Substitutions in an antibody Fv modelled against a Paenibacillaceae HTH-like domain-containing protein

Target sequence: MCSIFKVSRSGYYNWRNSTASPQSVRKALLLQRITYHFNDNQGRIGSPTVTILLRQEGHKGSERTVGKYMRELGLRYGRG

Starting Fv sequence: VH: QVQLLESGGKLVKPGGSLRLSCAASGFTFSDNDMIWIRQAPGKGLEWISYINDDGSTIIYADSLMGRFTISRDNAKNSLYLQMNSLRTEDTAVYYCARGREYRYSASGYVYITDHWGQGTLVTVSS VL: DIVMTQSPLSLPVTPGEPASISCRSSQSLVRSGGYYNLEWYLQKPGQSPQLLIYLAFARASGVPDRFSGSGSGTDFTLKISRVEAEDAGVYYCMQEYKGIRTFGGGTKVEIK

Backbone model:
């Protein structure tokens, strides 16, 4: 899977002089995709389904982590 | 530690020309994209131009109508904005900013604008 | 160009209370299979803008955790959980698409 950032000697140096960290960038990009999939499914999916959709996009991540982030975002599976 | 310092802003008459400079320190300038943004007195922020790390990609806001030229000298850690045919509506504080491209896939990237200079005032008035 | 519309234009706030600033884009920033560039800045009186939030969700280094960003599609929000006097200034959102950057019109946060 392609990295979510350019990594080279230049890229490593840029991270050391930047206000953004590779970890924070990766989390933010994952949050963007979690929110997209939740909304694209009208809020009717939970973390197991979101995790599957993320894996189809090539993202690594446990269902536990995805569930934690959905809770942080206030994305509640509201299926009646 | 990252510092960007704009200079060259002054009073000029309409139709005149002016070159702004942005001196960079505290990072490897040649590894970073650069951006010019301006702010007219009492108004919001307006993006002007972008130049990538080696100068091979340059993008301008359509509103400039070809009157401004962005350039960089990586040996001098300096960014420039040449402004020609100046108009009163070009009166503004001009900021340089550092931008970074993060590639997340073979075909995708995002940008982060993480540091701004202190600005330099250009006044265009008869 | 994508137009970014901020609301409210002015936001007087009592210290210690929450604040919420909205930014709405003229077209969706969210792309199937892609990521988007949405940033929030604070310009304190007499200062240049400083980055608060990048990629819609991430706090820049040194930004207190009372600041948070959220949103998707066309609707994005910056929240301040407990406003402090040092938070006064003008807040701007900004997006980038295919190299073109556009800013919201700004929201002035005033401490009353």
């Amino acid at each position: 899977m392609c990295s979510i950032f350019k990594v080279s000697r230049s890229g490593y140096y840029n991270w050391r002089n930047s206000t953004a960290s590779p970890q924070s960038v990766r989390k933010a990009l994952l949050l963007q995709r979690i929110t997209y999939h939740f909304n694209d499914n009208q809020g009717r999916i939970g973390s197991p389904t979101v995790t599957i959709l993320l894996r189809q996009e090539g993202h690594k991540g446990s269902e536990r982590t995805v569930g934690k982030y959905m809770r942080e975002l206030g994305l509640r599976y509201g299926r009646g | 530690q990252v510092q960007l310092l704009e200079s060259g802003g002054k009073l000029v008459k309409p139709g005149g020309s002016l070159r702004l400079s942005c001196a960079a320190s505290g990072f490897t300038f040649s590894d970073n994209d650069m951006i010019w943004i301006r702010q007219a007195p009492g108004k919001g922020l307006e993006w002007i131009s972008y130049i990538n790390d080696d100068g091979s990609t340059i993008i301008y806001a359509d509103s400039l109508m070809g009157r401004f030229t962005i350039s960089r000298d990586n040996a001098k850690n300096s960014l420039y904005l040449q402004m020609n045919s100046l108009r009163t509506e070009d009166t503004a504080v001009y900021y340089c900013a550092r931008g970074r491209e993060y590639r997340y896939s073979a075909s995708g990237y995002v940008y982060i604008t993480d540091h701004w200079g202190q600005g330099t005032l250009v006044t265009v008035s008869s | 160009d994508i137009v970014m519309t901020q609301s409210p234009l002015s936001l007087p706030v009592t210290p210690g209370e929450p604040a919420s600033i909205s930014c709405r884009s003229s077209q969706s920033l969210v792309r199937s299979g892609g990521y988007y560039n949405l940033e929030w800045y604070l310009q304190k009186p007499g200062q240049s803008p400083q980055l608060l939030i990048y990629l819609a969700f991430a706090r820049a280094s040194g930004v207190p955790d009372r600041f948070s960003g959220s949103g998707s599609g066309t609707d994005f929000t910056l929240k301040i959980s407990r406003v402090e006097a040092e938070d006064a200034g003008v807040y701007y959102c900004m997006q980038e698409y295919k190299g073109i950057r556009t800013f919201g019109g700004g929201t002035k946060v005033e401490i009353k």

The site on the target, an HTH-like domain-containing protein from Paenibacillaceae, centred on a short helix containing Tyr13 to Trp15, a loop through Thr19 and Ala20, and a longer helix displaying Val25, Ala28, Leu29, Leu31, Gln32 and Arg33. Initially, the heavy chain faced the short helix and the light chain covered the loop and longer helix. Residues were numbered sequentially along each chain, without an antibody numbering scheme. All structures and binding outcomes described here came from a structure prediction model and were not measured. Each candidate was built on, and compared with, the best design so far, termed the template.

The first candidate combined heavy-chain p.Arg98Lys/p.Tyr104Trp with light-chain p.Phe57Trp/p.Ala58Ser. Phe57 had rested against target Leu31, Gln32 and Leu73, while Arg98 grazed target Asn17, Tyr104 target Leu29, and Ala58 target Ser24 and Ala28. The variant was predicted to lose much affinity and was set aside. It could not be placed reliably on the target. Tryptophan may have been too bulky for the Phe57 site, but no substitution was isolated.

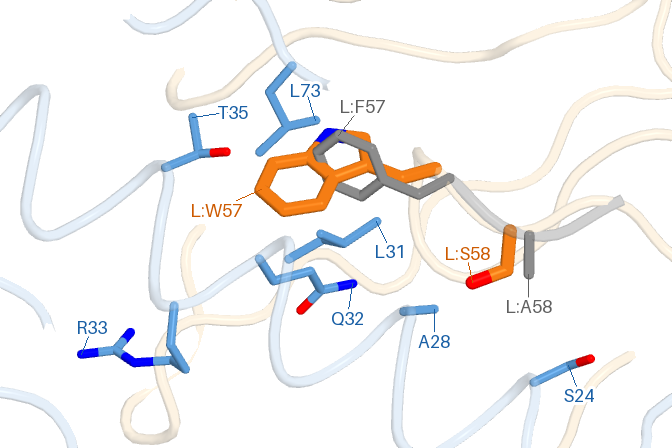
Light-chain p.Phe57Trp/p.Ala58Ser laid onto the template pose near target Ala28, Leu31, Gln32 and Leu73, with old side chains gray, new ones orange and target residues blue. The close-ups each come from a single predicted structure, whose polar contacts are dashed; some don't hold up in repeat predictions, and the text doesn't count them.

Heavy-chain p.Arg100Val replaced a CDR-H3 arginine that lay against target Asn14. In the model, this variant performed better than the template and succeeded it. Valine only brushed Asn14, so added contact did not explain the gain. Removing a flexible cation near a target segment bearing Lys6 and Arg9 may have helped.

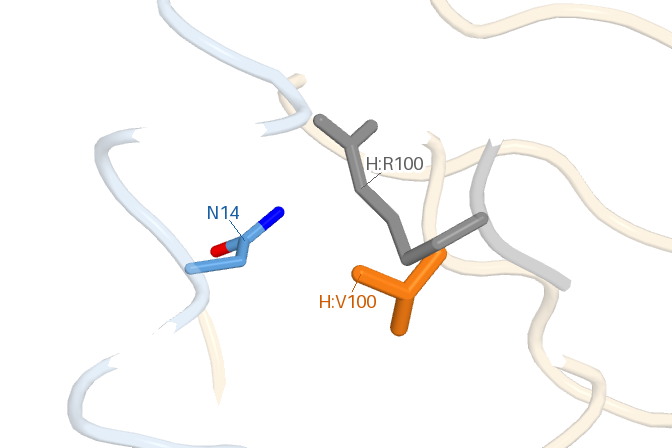
Heavy-chain p.Arg100Val beside target Asn14.

Light-chain p.Ser61Ala altered a CDR-L2 residue that touched target Thr19 and shared a backbone-to-backbone hydrogen bond with it. Predicted binding was essentially flat, and the template stayed. Alanine made only glancing contact with target Ser18 and Thr19, suggesting that the hydroxyl and close approach contributed little.

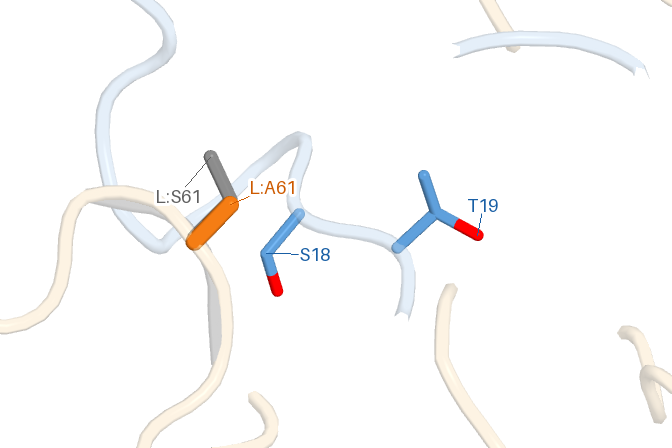
Light-chain p.Ser61Ala near target Ser18 and Thr19, with the old binder laid onto the new pose.

Heavy-chain p.Glu101Arg was next joined with light-chain p.Tyr35Phe/p.Tyr36Phe/p.Ser61Ala. Glu101 had skimmed target Gly11, and Ser61 held target Thr19. In CDR-L1, Tyr35 had contacted target Cys2, Leu29, Gln32 and Arg33 and hydrogen-bonded to target His59, while Tyr36 leaned on target Gln32 and bonded to it through the backbone.

These substitutions were expected to leave the Fv better able to bind, and the candidate became the template. Phe35 retained target Leu29 and Arg33 without the His59 bond, Phe36 and Ala61 preserved their predecessors' contacts, and Arg101 found no lasting partner. Heavy-chain Val2 gained target Asn17. The aromatic rings apparently sufficed without hydroxyls, although the source of the gain was unresolved.

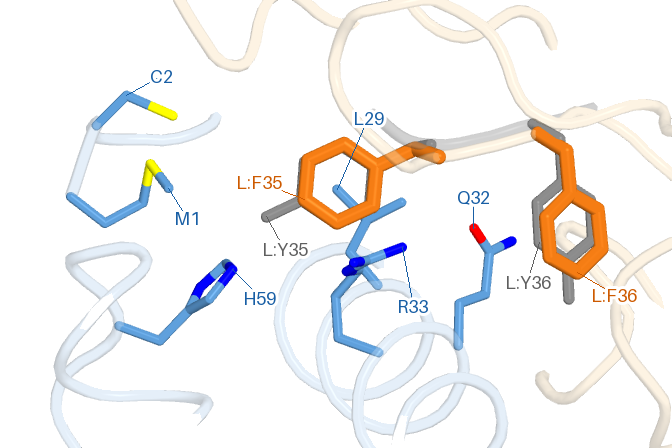
Light-chain p.Tyr35Phe/p.Tyr36Phe with target Leu29, Gln32, Arg33 and His59.

Light-chain p.Phe57Thr removed the CDR-L2 ring lying across target Leu31, Gln32, Thr35 and Leu73. The variant was predicted to lose much affinity and was discarded. Threonine scarcely reached target Ala28 and Leu31, and the Fv moved. A small, polar side chain probably could not cover the hydrophobic patch formed by the two leucines.

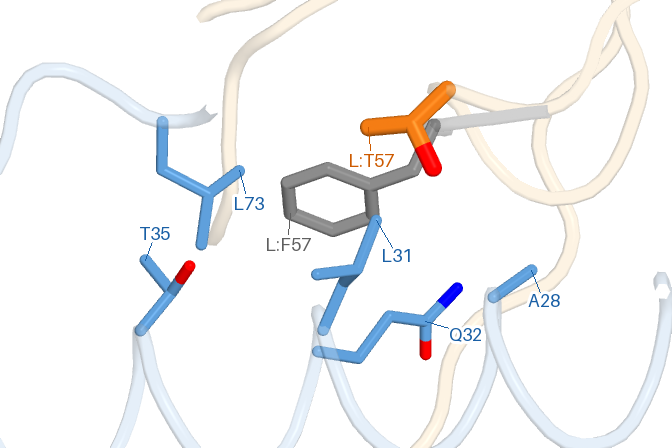
Light-chain p.Phe57Thr with target Ala28, Leu31, Gln32, Thr35 and Leu73.

Another candidate carried heavy-chain p.Arg101Tyr/p.Tyr104Leu and light-chain p.Gly34Ala/p.Phe35Glu. Arg101 had lacked a partner, Tyr104 grazed target Ile4 and Leu29, the Gly34 backbone bonded to target Arg33, and Phe35 covered target Leu29 and Arg33. Its modelled performance was far worse than that of the template, which was retained. In a shifted pose, Tyr101 reached target Phe5, Val7 and Ser8, and Leu104 made only light contacts. Ala34 lost the Arg33 bond and Glu35 kept only Leu29. Weakening this CDR-L1 grip and placing a charge against leucine may have outweighed the new contacts.

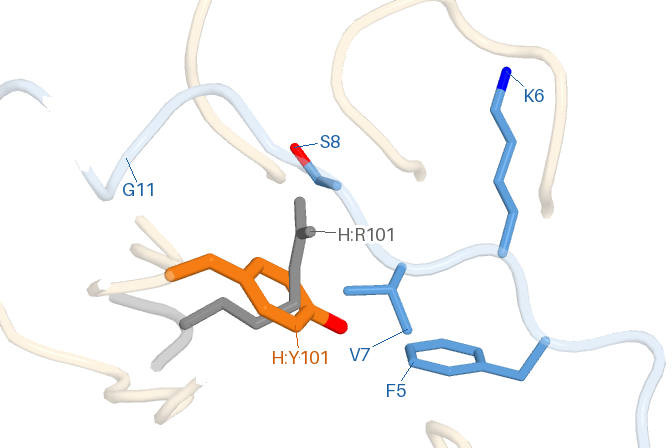
Heavy-chain p.Arg101Tyr beside target Phe5, Val7 and Ser8.

Light-chain p.Leu55Glu changed a CDR-L2 leucine seated on target Val25, Ala28 and Leu29, with its backbone bonded to target Gln32. Predicted binding was sharply down, and the substitution was dropped. Glutamate kept the backbone bond and added a side-chain bond to Gln32, but the nonpolar contacts vanished and the Fv was displaced. The extra bond seemed poor compensation for putting a carboxylate on a hydrophobic helix face.

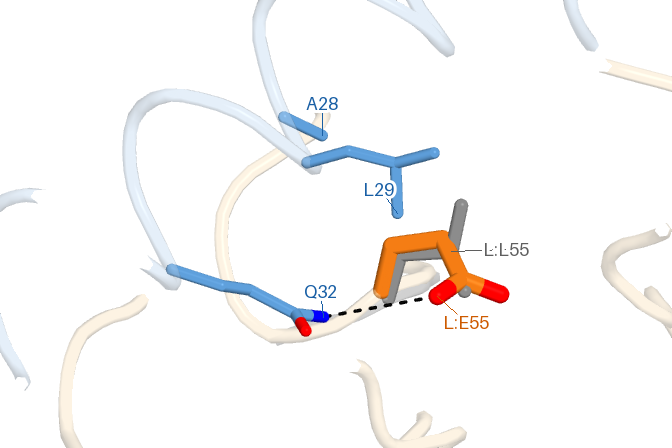
Light-chain p.Leu55Glu near target Ala28, Leu29 and Gln32, with the old binder laid onto the new pose.

Heavy-chain p.Asp31Phe/p.Tyr109Arg/p.Ile112Leu was paired with light-chain p.Gly34Asn. Asp31 and Tyr109 had made no consistent target contact, Ile112 brushed target Ala20 and Val25, and Gly34 supplied the backbone bond to target Arg33. The combination was expected to leave the Fv much less able to bind and was not kept. Phe31 met target Arg9 and Tyr13, Arg109 stayed unengaged, Leu112 grazed Ala20, and Asn34 lost the Arg33 bond. That bond had also disappeared with alanine, hinting that the loop needed the backbone freedom of glycine, although both candidates carried other substitutions.

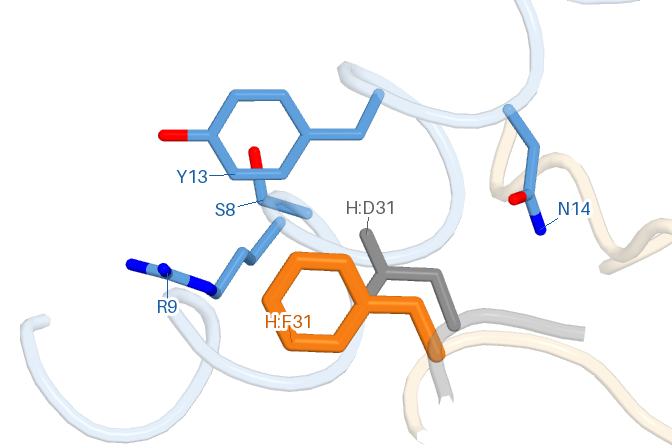
Heavy-chain p.Asp31Phe with target Ser8, Arg9, Tyr13 and Asn14.

Light-chain p.Ala61Pro modified the residue lying against, and backbone-bonded to, target Thr19. The variant was predicted to keep roughly the affinity of the template, which remained in place. Proline, which has no amide hydrogen to donate, lost the bond and met target Trp15 in an altered pose. Heavy-chain Arg98 switched its hydrogen bond from target Asn17 to Thr19, so replacement contacts may have offset the losses.

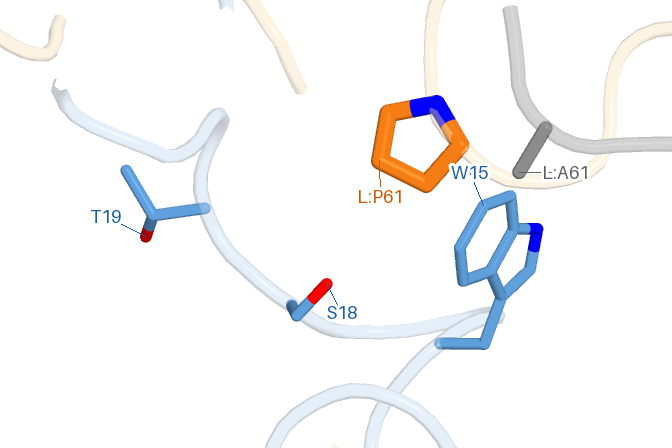
Light-chain p.Ala61Pro with target Trp15, Ser18 and Thr19.

Light-chain p.Tyr97Leu affected a CDR-L3 residue without regular target contact. In the model, the variant performed on par with the template and was not adopted. Leucine likewise stayed clear of the target, consistent with a position outside the interface.

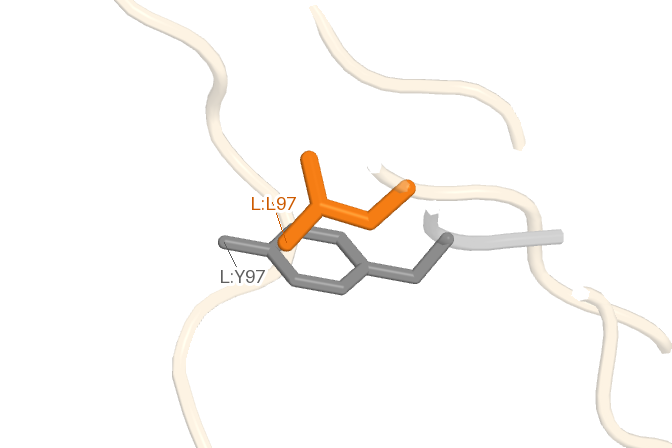
Light-chain p.Tyr97Leu, with no target residue close enough to be drawn.

Heavy-chain p.Asn32Thr/p.Thr57Ser/p.Arg101Asp/p.Asp114Thr spanned the heavy-chain CDRs. Of the old residues, only Asp114 had engaged the target, touching and hydrogen-bonding to Thr19. Predicted binding was up, and this candidate became the template.

The Fv settled into a new pose, in which Asp101 hydrogen-bonded to target Ser8, lay against target Arg9 and bonded through its backbone to target Ser10. Thr32 bonded to target Asn14, as did heavy-chain Thr28 and Arg98 in backbone-mediated contacts. Thr114 met target Ser18, Ser57 remained free, and the light chain released target Thr35. A short carboxylate plausibly suited this basic, serine-rich loop, but the gain belonged to the whole set.

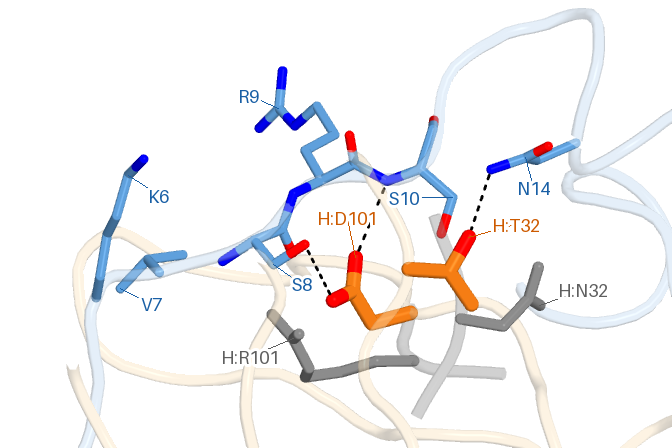
Heavy-chain p.Arg101Asp/p.Asn32Thr with target Ser8, Arg9, Ser10 and Asn14.

Heavy-chain p.Gly26Val/p.Asp31Gln/p.Val100Leu was combined with light-chain p.Phe36Thr. The Gly26 backbone had bonded to target Asn17, Asp31 grazed target Asn14, Val100 nestled among target Ser10, Asn14 and Trp15, and Phe36 lay on target Gln32. The Fv was expected to be far less able to bind, so the template stood. Val26 and Thr36 kept their backbone bonds, and Gln31 reached Ser10. However, Thr36 no longer covered Gln32, Leu100 lost Ser10, and heavy-chain Arg98 lost its Asn14 bond. The missing ring and a poorer fit at heavy-chain position 100 were both plausible causes.

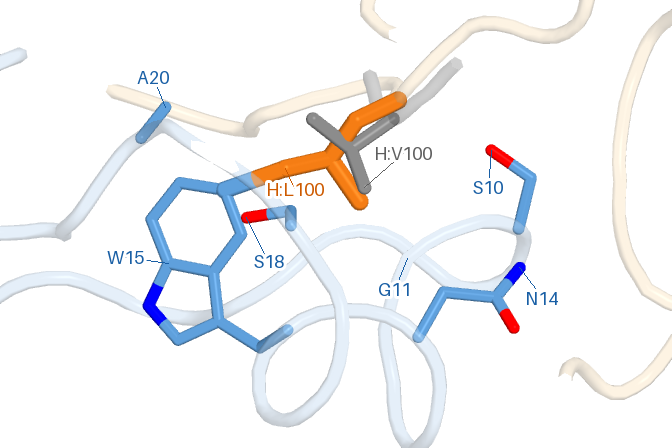
Heavy-chain p.Val100Leu among target Ser10, Asn14 and Trp15.

Heavy-chain p.Arg103Asn accompanied light-chain p.Tyr54Phe/p.Phe57Trp/p.Ala60Gln. Arg103 had lain along target Val7 and Arg9. Framework Tyr54 had contacted target Ala20 and Val25 and bonded to the target Ser21 backbone, Phe57 covered target Ala28, Leu31, Gln32 and Leu73, and Ala60 skimmed target Thr19. A large loss of affinity was predicted, and the candidate was rejected. No dependable complex emerged, as with the earlier candidate containing light-chain Trp57. This strengthened the suspicion of crowding there, though losing the Tyr54 hydroxyl or the long Arg103 side chain could also have mattered.

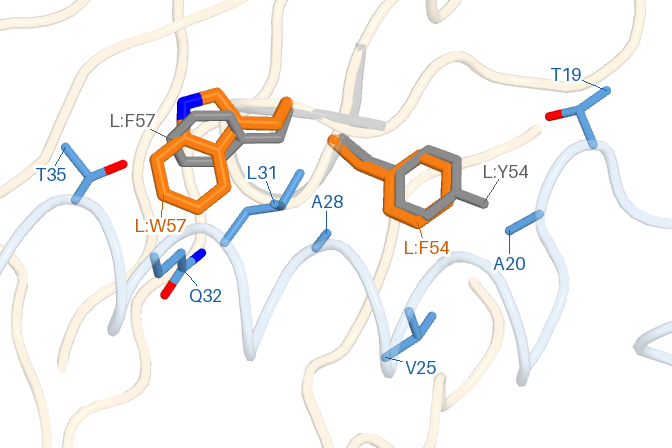
Light-chain p.Phe57Trp/p.Tyr54Phe laid onto the template pose near target Ala20, Val25, Leu31 and Gln32.

Heavy-chain p.Ser57Asp changed a CDR-H2 residue with no persistent target partner. Its modelled performance matched that of the template, which was kept. Aspartate also formed no stable contact, so its charge was probably too peripheral to matter.

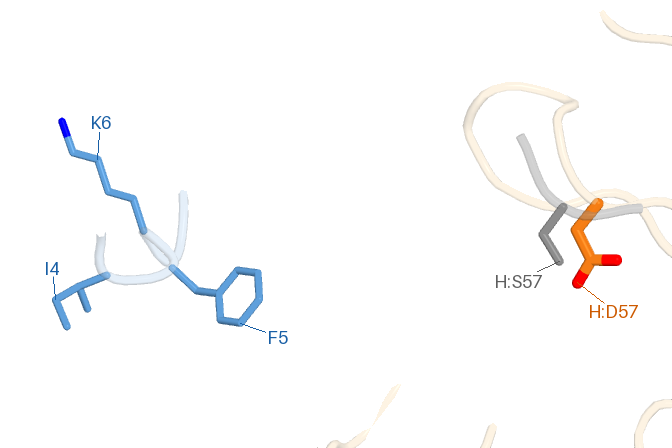
Heavy-chain p.Ser57Asp with target Ile4, Phe5 and Lys6.

Heavy-chain p.Asp33Asn neutralized a CDR-H1 residue that lightly touched target Ser8. Predicted binding was down, and the substitution was not retained. Asn33 bonded to the Ser8 backbone, and heavy-chain Tyr50, Asp53 and Ser57 gained bonds to the backbone of target Lys6 or Arg9. Meanwhile, heavy-chain Thr28, Thr32 and Arg98 all lost their bonds to target Asn14. The Asn14 network, or the negative charge near the basic loop, appeared more valuable than the new bonds.

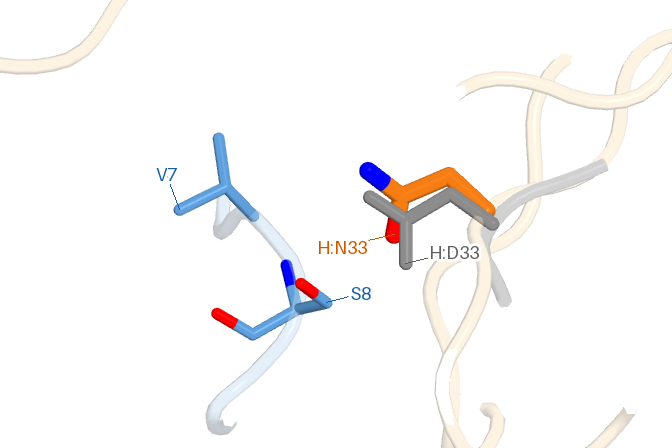
Heavy-chain p.Asp33Asn beside target Val7 and Ser8.

Heavy-chain p.Val100Arg and light-chain p.Phe36Tyr/p.Ala60Lys/p.Ala61Ser were introduced together. Val100 had contacted target Ser10, Asn14 and Trp15, Phe36 held target Gln32, Ala60 grazed target Thr19, and Ala61 was backbone-bonded to it. The result was expected to be much less able to bind and was set aside. Tyr36 preserved the Gln32 contacts, but the Fv shifted: Arg100 only brushed target Asn14 and Asn17, Lys60 had no partner, and Ser61 lost the Thr19 bond. Heavy-chain Thr28 and Thr32 also released Asn14. Arginine at position 100 was a likely contributor, since valine alone had earlier outperformed it.

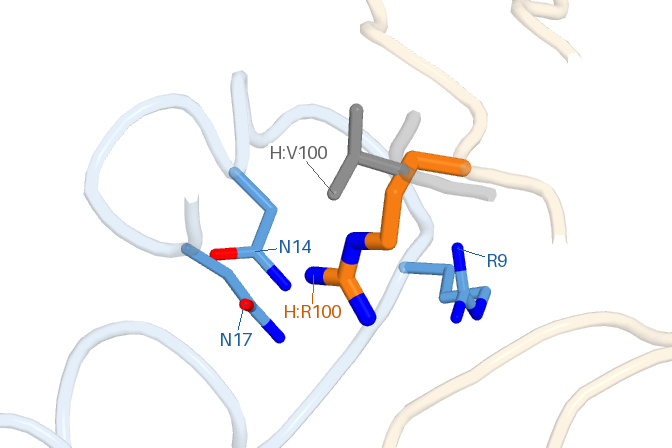
Heavy-chain p.Val100Arg near target Arg9, Asn14 and Asn17, with the old binder laid onto the new pose.

Heavy-chain p.Tyr50Asp/p.Asp54Arg/p.Asp101Ile was combined with light-chain p.Ala61Ser. Tyr50 and Asp54 had been unengaged, Asp101 gripped target Ser8 to Ser10, and Ala61 held target Thr19. The variant was predicted to lose much affinity, leaving the template unchanged. Asp50 and Arg54 found no partners, Ser61 touched Thr19 without the backbone bond, and Ile101 contacted only target Val7. The Fv moved and the Asn14 network was lost. Isoleucine cannot accept a side-chain hydrogen bond, which may have loosened the heavy chain's hold, although its effect was not isolated.

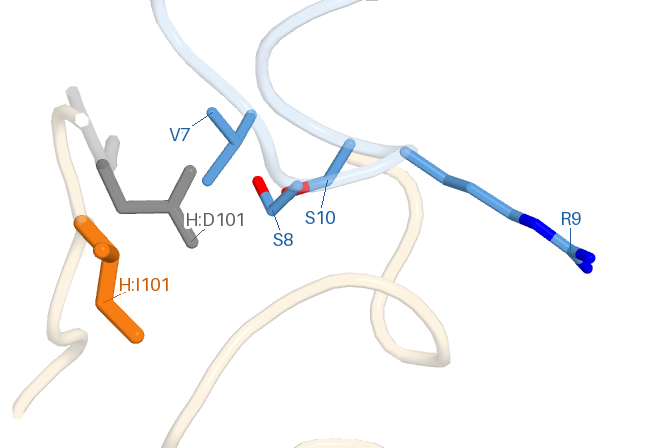
Heavy-chain p.Asp101Ile with target Val7, Ser8, Arg9 and Ser10.

The best design overall carried heavy-chain p.Asn32Thr/p.Thr57Ser/p.Arg100Val/p.Glu101Asp/p.Asp114Thr and light-chain p.Tyr35Phe/p.Tyr36Phe/p.Ser61Ala. It had a confidently modelled interface and was predicted to bind far better than the starting Fv.

Final Fv sequence: VH: QVQLLESGGKLVKPGGSLRLSCAASGFTFSDTDMIWIRQAPGKGLEWISYINDDGSSIIYADSLMGRFTISRDNAKNSLYLQMNSLRTEDTAVYYCARGVDYRYSASGYVYITTHWGQGTLVTVSS VL: DIVMTQSPLSLPVTPGEPASISCRSSQSLVRSGGFFNLEWYLQKPGQSPQLLIYLAFARAAGVPDRFSGSGSGTDFTLKISRVEAEDAGVYYCMQEYKGIRTFGGGTKVEIK

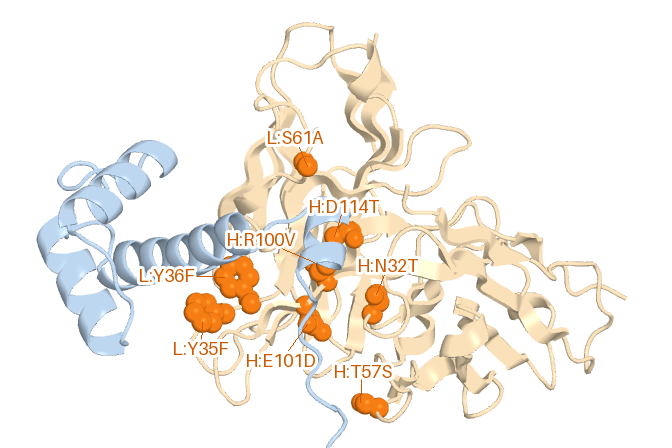
The whole final complex, with the target pale blue, the binder pale orange and side chains differing from the start shown as orange spheres.

Overall, the predictions favored hydrophobic coverage of the target's longer helix. The clearest evidence concerned light-chain Leu55, on target Val25, Ala28 and Leu29, and light-chain Phe57, on target Leu31 and Leu73. Combined substitutions gave weaker support for keeping light-chain Gly34 for its bond to target Arg33, aromatic rings at light-chain positions 35 and 36, and light-chain Tyr54 against the target loop.

On the heavy chain, the predictions favored compact Val100 against target Asn14 and Trp15, acidic Asp33 and Asp101 near target Ser8 to Ser10, and hydrogen bonds from Thr28, Thr32 and Arg98 to target Asn14. Light-chain positions 61 and 97 and heavy-chain position 57 tolerated the single substitutions tried. The predictions argued against glutamate at light-chain position 55, threonine and possibly tryptophan at light-chain position 57, arginine at heavy-chain position 100, and new hydrogen bonds gained at the expense of hydrophobic packing or the network around target Asn14.